Researcher: What is the starting design, and how does it sit? The target is the flagellar export chaperone FliS from Planctomycetota: MKGLETYQENTIITQSPGRIVVMLYDGAIKFLRYAITEMQAGNHEEKAKYMNKAEDIITELDTVLDMETGGEIAVNLRALYTFMIKNIHEGNIKKDPTKLEEVIKLLEELNQSWKAITN

The binder is a 125-residue nanobody, numbered sequentially along its chain: QVQLVESGGGSVQAGGSLRLSCAASGNVPALVGMGWFRQGPGKEREGVASIMRVGGGTYYTDSVKGRFTISQDNAKNTIYLQMNSLKPEDTAMYFCAGAVMDTYGGRISGKWDYWGRGTQVTVSS

Here is the predicted structure of the unmutated complex.
């Protein structure tokens, strides 16, 4: 048990900042998929829980954007994260899983770029 | 690990059109965006237009809005700059650039880390 805890702690400490971002993207995608499952099952309280977790991750990604030195790329990333949050809210209100699928697709495409630089 | 090769430069008279192309190769999935910069005689390099690979968001510097159009063909890993209504002040070396995501100081940014050799555009009066 101690050895496993030490291994997990050392793994987190040695993760590059880019790998941490990949883990956040993977987490947001997973929570959105859980939200879709709960929505389709009619479990709207559980759906909202997972949507909130996904939104929290996306808000963190938005918060750490370097708007001062990031230029046009940072502006466009912020616009994309804003679109994602809008779609999550709209998907919740309208009970429309396609709004969440749009966000998942965008996150997966962005995550491919992060994964390519963390090799 | 990303190579960028521009083409399509040349000489045209004012009011004319040119279409620039930039093909990317290598670790292309690392690119979050691509764009065009230019440097005129005795001037600093300036951004002209850019496009996000994800979402397709674009940017244009004010002096080219309505005249230049950036587009992408992701199947060919290529971006284009359609330049219409060209003016002598558009004369410059045009560089293709590629942006990657970066995490400096605990913050997320895009950095223009990859550059082509440039292609000359000359617009005569």
């Amino acid at each position: 048990m101690k050895g496993l805890e030490t291994y997990q702690e050392n793994t987190i400490i040695t993760q590059s900042p880019g790998r941490i971002v990949v883990m956040l993207y993977d987490g947001a995608i997973k929570f959105l998929r859980y939200a879709i499952t709960e929505m389709q099952a009619g479990n709207h309280e559980e759906k909202a829980k997972y949507m909130n977790k996904a939104e929290d991750i996306i808000t963190e990604l938005d918060t750490v954007l370097d708007m001062e030195t990031g230029g046009e790329i940072a502006v466009n990333l912020r616009a994309l994260y804003t679109f994602m949050i809008k779609n999550i809210h709209e998907g919740n209100i309208k009970k429309d899983p396609t709004k969440l699928e749009e966000v998942i697709k965008l996150l997966e495409e962005l995550n491919q770029s992060w994964k390519a630089i963390t090799n | 690990q990303v190579q960028l090769v521009e083409s399509g430069g040349g000489s045209v008279q004012a009011g004319g059109s040119l279409r620039l192309s930039c093909a990317a190769s290598g670790n292309v999935p690392a690119l979050v965006g691509m764009g065009w910069f230019r440097q005129g005689p005795g001037k600093e390099r300036e951004g002209v237009a850019s496009i996000m690979r994800v979402g397709g968001g674009t940017y244009y510097t004010d002096s080219v809005k309505g005249r230049f159009t950036i587009s992408q063909d992701n199947a060919k890993n290529t971006i284009y700059l359609q330049m219409n209504s060209l003016k002598p002040e558009d004369t410059a070396m045009y560089f293709c650039a590629g942006a990657v995501m970066d995490t400096y100081g605990g913050r997320i940014s895009g950095k223009w880390d990859y550059w082509g050799r440039g292609t000359q555009v000359t617009v005569s009066s």

Modeller: Structures and outcomes here are all computed, with no assay behind them. The nanobody lies against a largely helical surface. In CDR1, N27, P29 and L31 hydrogen-bond to the target around S113 and A116. CDR2 sets M52 and V54 against a hydrophobic stretch that includes target L77, L80 and L110. CDR3 gathers M101, T103 and I108 around target W114 and runs alongside the target loop at V64 to D66.

Researcher: In the first round, does the binder gain or lose affinity with I108->R?

Modeller: It loses a great deal of predicted affinity and is not carried forward. I108 rests against target V64, L65 and W114, with backbone hydrogen bonds to V64 and D66. The variant has no reliable pose, but a charge is probably costly in such greasy surroundings.

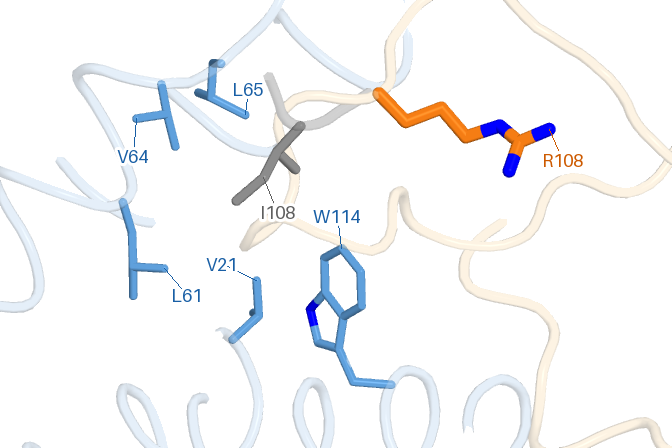
I108->R laid onto the earlier pose near target V64, L65 and W114, with the old side chain gray, the new one orange and target residues blue. These views use one predicted model apiece and draw its polar contacts as dashes; the text goes by what most predictions agree on, which may be fewer bonds.

Researcher: Rate A30->S, V54->P, D102->S and G110->S together: helps, hurts or neutral?

Modeller: The set is predicted to hurt badly, leaving no trustworthy pose. Binder A30, D102 and G110 only graze the target, whereas V54 nestles against target L80, L106, E109 and L110. Proline could distort that part of CDR2, though no substitution can be singled out.

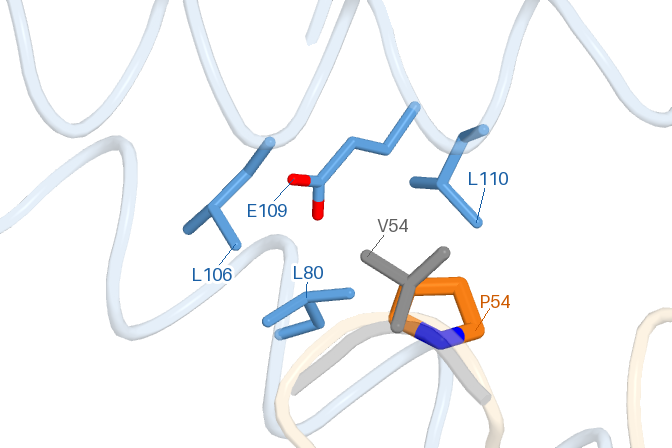
V54->P laid onto the earlier pose beside target L80, L106, E109 and L110.

Researcher: Would L31->M, T58->N, Y59->K and I108->K compromise the binder's hold?

Modeller: Yes, severely in the prediction, and the variant cannot be placed with confidence. The set alters L31, whose backbone bonds to target S113, and Y59, which leans on target E72. Lysine at 108 echoes the arginine result, but the other substitutions may contribute.

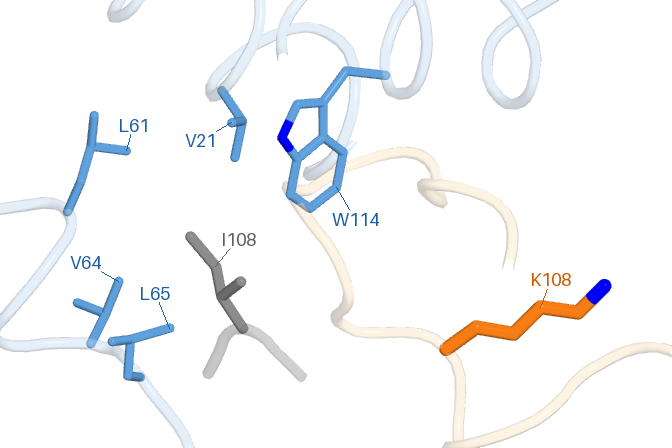
I108->K laid onto the earlier pose near target V64, L65 and W114.

Researcher: Compared with the starting design, does V32->I improve binding?

Modeller: Yes, predicted binding improves, and this becomes the current lead. Both side chains at this CDR1 position only brush target I73, L110 and S113, so the contacts do not explain the gain. The extra carbon may fill a little space.

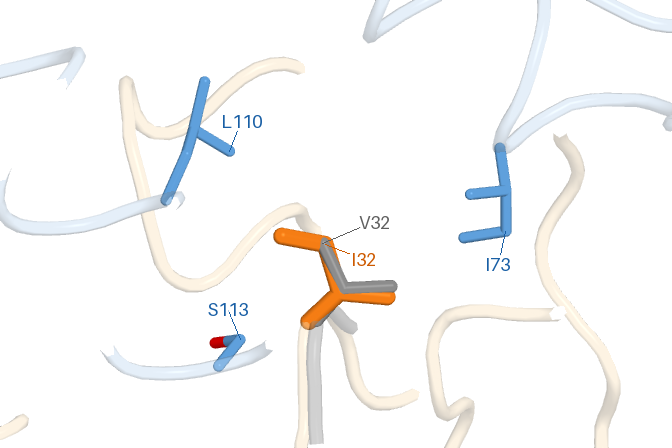
V32->I beside target I73, L110 and S113.

Researcher: Does N27->G gain or lose affinity against that lead?

Modeller: It loses predicted affinity, so N27 stays. The asparagine hydrogen-bonds to the backbone of target A116, while glycine makes no lasting contact. CDR1 probably loses a tether.

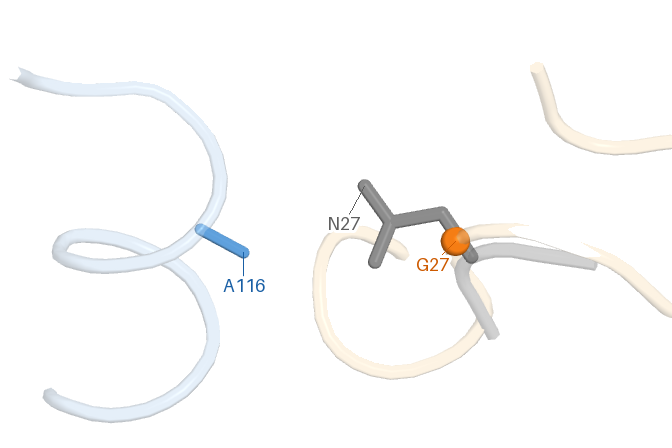
N27->G near target A116.

Researcher: How does M52->I rate?

Modeller: It is predicted to hurt considerably. Binder M52 lies across target I73, N76 and L77. Isoleucine keeps N76 and L77 but trades I73 for L80. Binder M101 also lets go of target L77, and binder R107 stops resting on target D66. Methionine's long, flexible chain seems to fit where a branched one disturbs the wider interface.

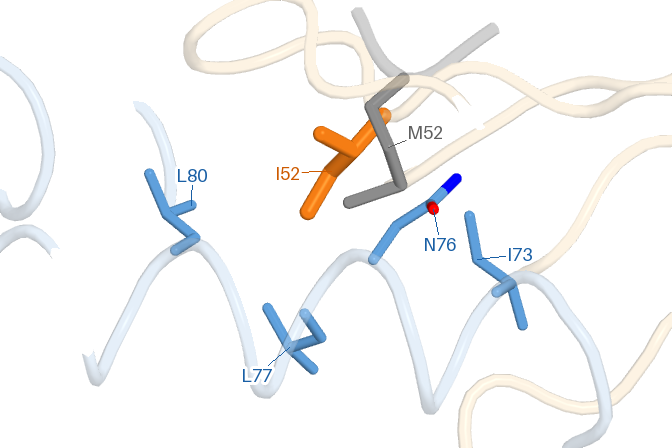
M52->I among target I73, N76, L77 and L80.

Researcher: Would M101->T weaken the hold?

Modeller: Yes, the modelled hold is far weaker, with no dependable pose. Binder M101 covers target L77 and W114, and threonine's hydroxyl is plausibly a poor match for that hydrophobic patch.

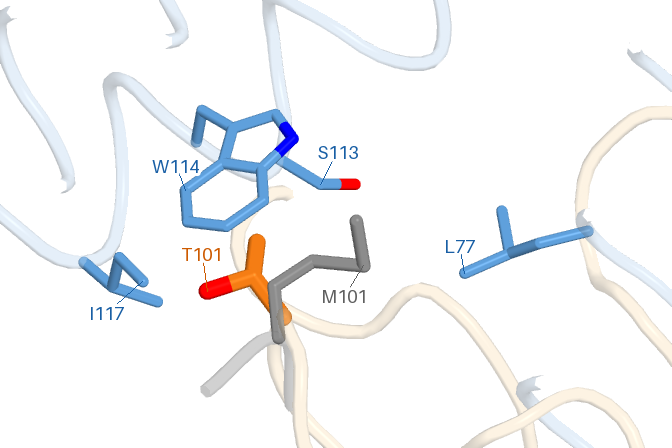
M101->T laid onto the earlier pose near target L77 and W114.

Researcher: Does I108->L bind better than the current lead?

Modeller: No, predicted binding declines sharply. In the current lead, I108 touches target V21, V64, L65 and W114. Leucine keeps the backbone hydrogen bonds but loses V21 and L65. Since these side chains are isomers, the pocket appears to discriminate by shape.

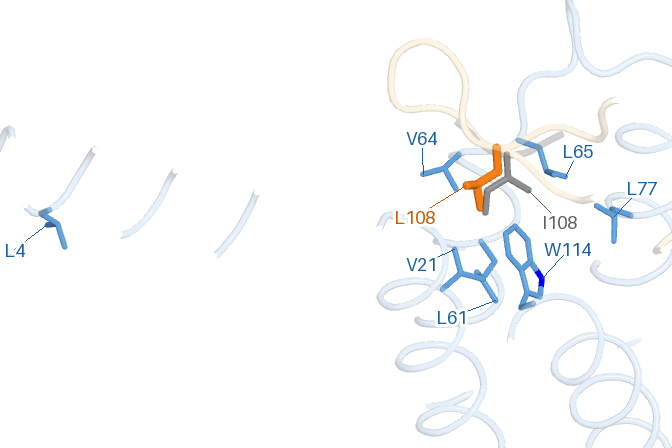
I108->L among target V21, V64, L65 and W114.

Researcher: Is affinity gained or lost with T58->L?

Modeller: Neither; predicted affinity is about the same, and T58 is kept. Both side chains merely skim target N76, so added hydrophobic bulk at this edge of CDR2 probably has little to rest on.

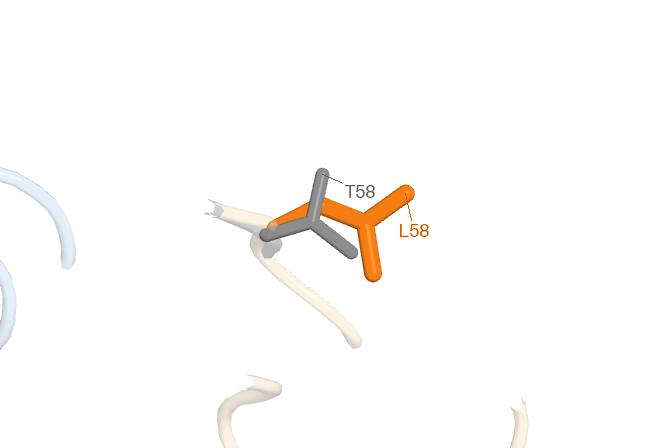
T58->L, with no target residue close enough to be drawn.

Researcher: Rate a round combining P29->N, Y59->N, T103->D and G106->D.

Modeller: It hurts greatly in the prediction, and no credible pose emerges. In the current lead, P29 meets target Q112 and S113, Y59 meets E72, and T103 meets P17 and W114, while G106 is just within reach of V64. Aspartates near those nonpolar groups could be unfavorable, but the effects cannot be separated.

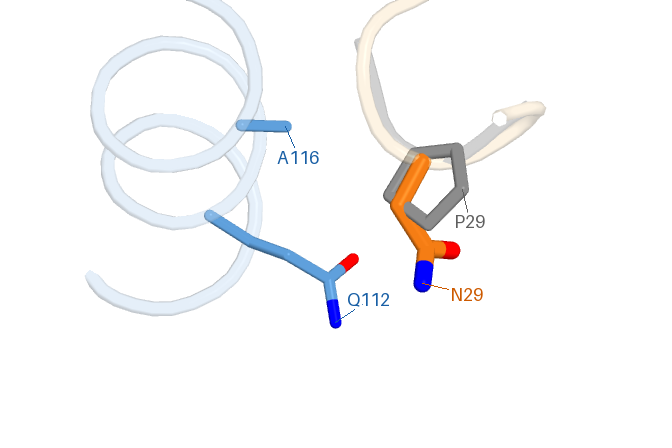
P29->N laid onto the earlier pose near target Q112 and A116.

Researcher: Would G106->L alone compromise the hold?

Modeller: Yes, it is expected to loosen greatly. Binder G106 hardly reaches target V64, and leucine adds only glancing contact with target M1 and P17. That does not account for the drop. CDR3 may need glycine's backbone freedom here.

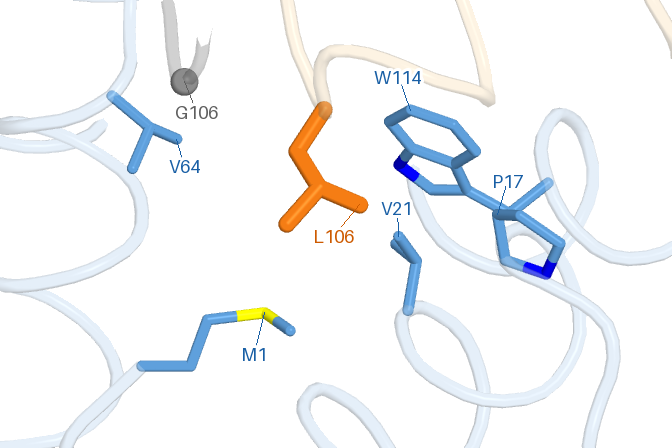
G106->L near target M1, P17 and V64, with the old binder laid onto the new pose.

Researcher: Do M101->R, D102->K, T103->V and G105->F improve on the current lead?

Modeller: No, predicted binding falls steeply, and the pose is uncertain. Arginine brings a charge to the position facing target L77 and W114, which is one possible cause. Binder D102 and G105 have little or no target contact beforehand, and the effect of valine at 103 cannot be read from this mixture.

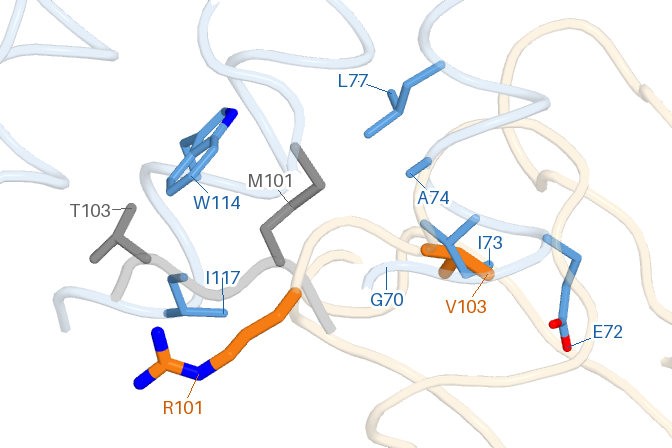
M101->R and T103->V laid onto the earlier pose, with target I73, L77, W114 and I117.

Researcher: Does a variant with N27->Y, L31->Y, Y59->R and I108->Q gain or lose affinity?

Modeller: It loses heavily in the prediction, and the pose shifts. Binder Q108 finds hydrogen bonds to target Y81 and the L61 backbone but leaves V21, and R59 still rests on target E72. Meanwhile, the hydrogen bonds from binder positions 27, 29 and 31 disappear, and binder M52 comes away from target I73 and L77. New bonds in one pocket seem unable to offset losses elsewhere.

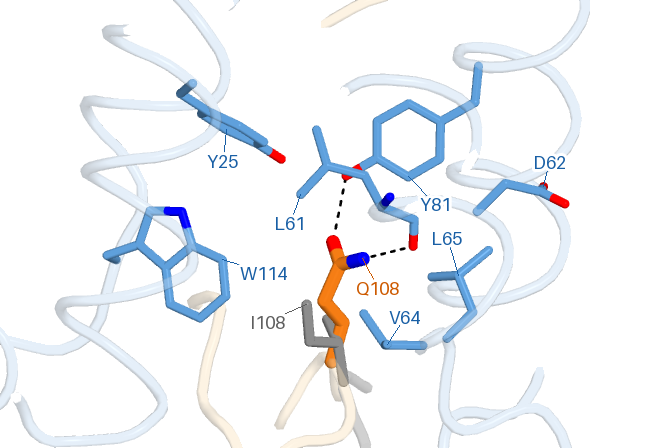
I108->Q among target L61, V64, L65, Y81 and W114.

Researcher: Does M101->P help, hurt or make no difference?

Modeller: It is predicted to help, and joins I32 in the current lead. Binder position 101 gives up target L77, keeps W114, and now lies against S113 and I117. Proline offers a compact nonpolar surface and may also steady CDR3. That suggests threonine's trouble is more than its short reach.

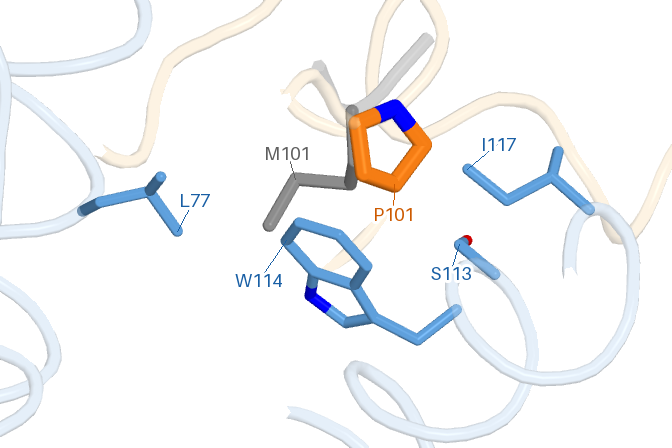
M101->P beside target L77, S113, W114 and I117.

Researcher: Would A30->S, D102->G, T103->V and G110->P together compromise the hold?

Modeller: Unlikely; the modelled hold tightens, and all four are carried forward. Binder P110 settles against target G70, I73 and A74, where glycine only grazed I73. Binder S109 gains a hydrogen bond to target T69, though P101 loses target I117. V103 keeps threonine's contacts with target P17 and W114, and positions 30 and 102 remain marginal. The new packing is an attractive explanation, but no variant isolates it. A30->S and T103->V also appear in sets that fare poorly, so a group's result need not apply to each member.

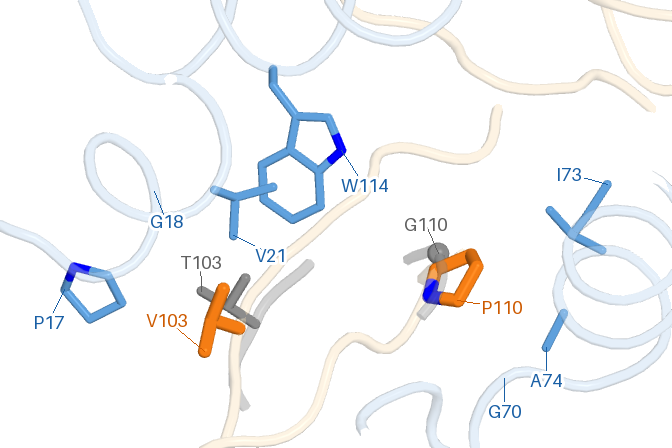
T103->V and G110->P with target P17, G70, I73, A74 and W114.

Researcher: Against this lead, does I108->Y improve binding?

Modeller: No, predicted binding declines. Tyrosine keeps the backbone bonds and reaches target L77, but it loses V21, and binder I32 loses the contact it now has with L77. Added contacts from binder P101 to target I117 and binder S109 to target D66 seem not to compensate. Again, the pocket appears to suit isoleucine's shape.

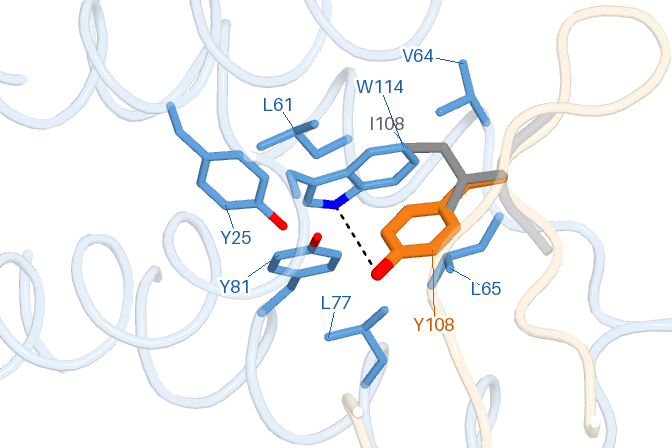
I108->Y among target V64, L65, L77 and W114.

Researcher: Does P101->L gain or lose affinity?

Modeller: Neither; predicted affinity is roughly unchanged, so proline stays. Leucine keeps target W114 but drops S113, and binder I32 comes off target L77 and L110. Nonpolar contact with W114 may matter more here than proline's rigidity.

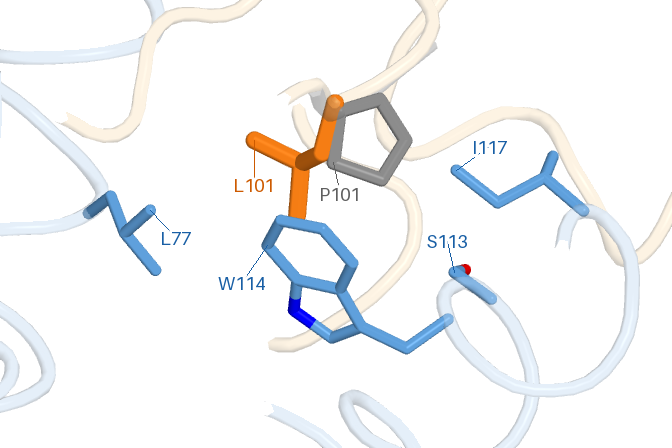
P101->L near target L77, S113, W114 and I117.

Researcher: Rate R53->E, V103->L, G106->I and I108->V as a set.

Modeller: It is predicted to hurt badly and is set aside. Binder R53 hydrogen-bonds to target Q112, S113 and the E109 backbone, while glutamate makes no stable contact and may be repelled by E109. Binder V108 loses target V21, although L103 picks it up, and I106 only brushes target V64. Binder V100 also leaves target I117, while R107 gains a bond to the target's T63 backbone. There are several plausible causes, none isolated.

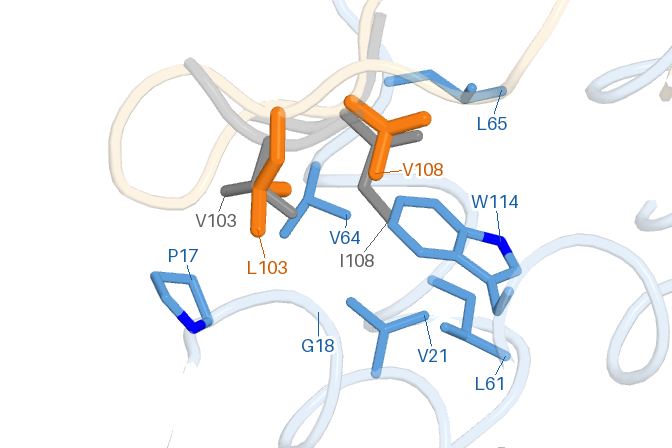
I108->V and V103->L among target P17, V21, V64, L65 and W114.

Researcher: Which design is best overall?

Modeller: The one carrying A30->S, V32->I, M101->P, D102->G, T103->V and G110->P. It has a confidently modelled interface and is predicted to bind far better than the start: QVQLVESGGGSVQAGGSLRLSCAASGNVPSLIGMGWFRQGPGKEREGVASIMRVGGGTYYTDSVKGRFTISQDNAKNTIYLQMNSLKPEDTAMYFCAGAVPGVYGGRISPKWDYWGRGTQVTVSS

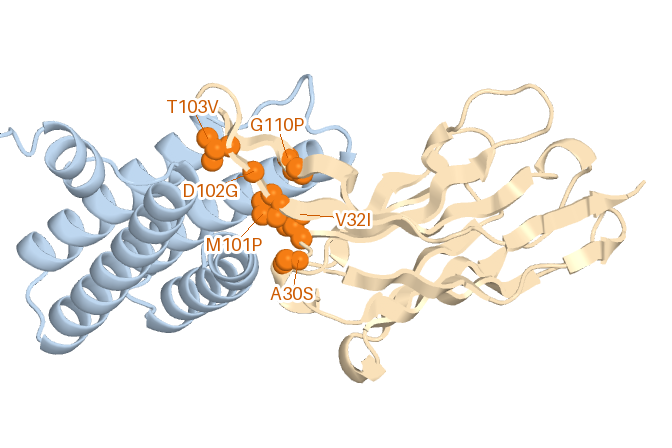
The whole final complex, with the target pale blue, the binder pale orange and side chains that differ from the start as orange spheres.

Researcher: What does this target want from a binder?

Modeller: The predictions favor closely fitted nonpolar side chains around target W114. Binder I108 is the most thoroughly explored: it fits against target V21, V64, L65 and W114 while its backbone pairs with the target loop, and every variant replacing it fares worse. Position 101 does best with proline or leucine. Along the target's I73 to L80 stretch and L110, the preferred arrangement has binder I32, M52 and V54. V103 and P110 add nonpolar contact, though their benefit is seen only within a group.

Polar contacts complete the modelled interface: binder N27 to the target's A116 backbone, the backbones of binder P29 and L31 to target S113, binder R53 to target E109, Q112 and S113, binder S109 to target T69 and G70, and a salt bridge from binder R107 to target D66. Of these positions, only 27 is changed on its own.

The predictions disfavor charged or polar side chains at 101 and 108, isoleucine at 52, and bulk in place of G106. Extra hydrophobicity is expected to pay only where it fits: leucine changes little at 58 and costs a great deal at 106 and 108.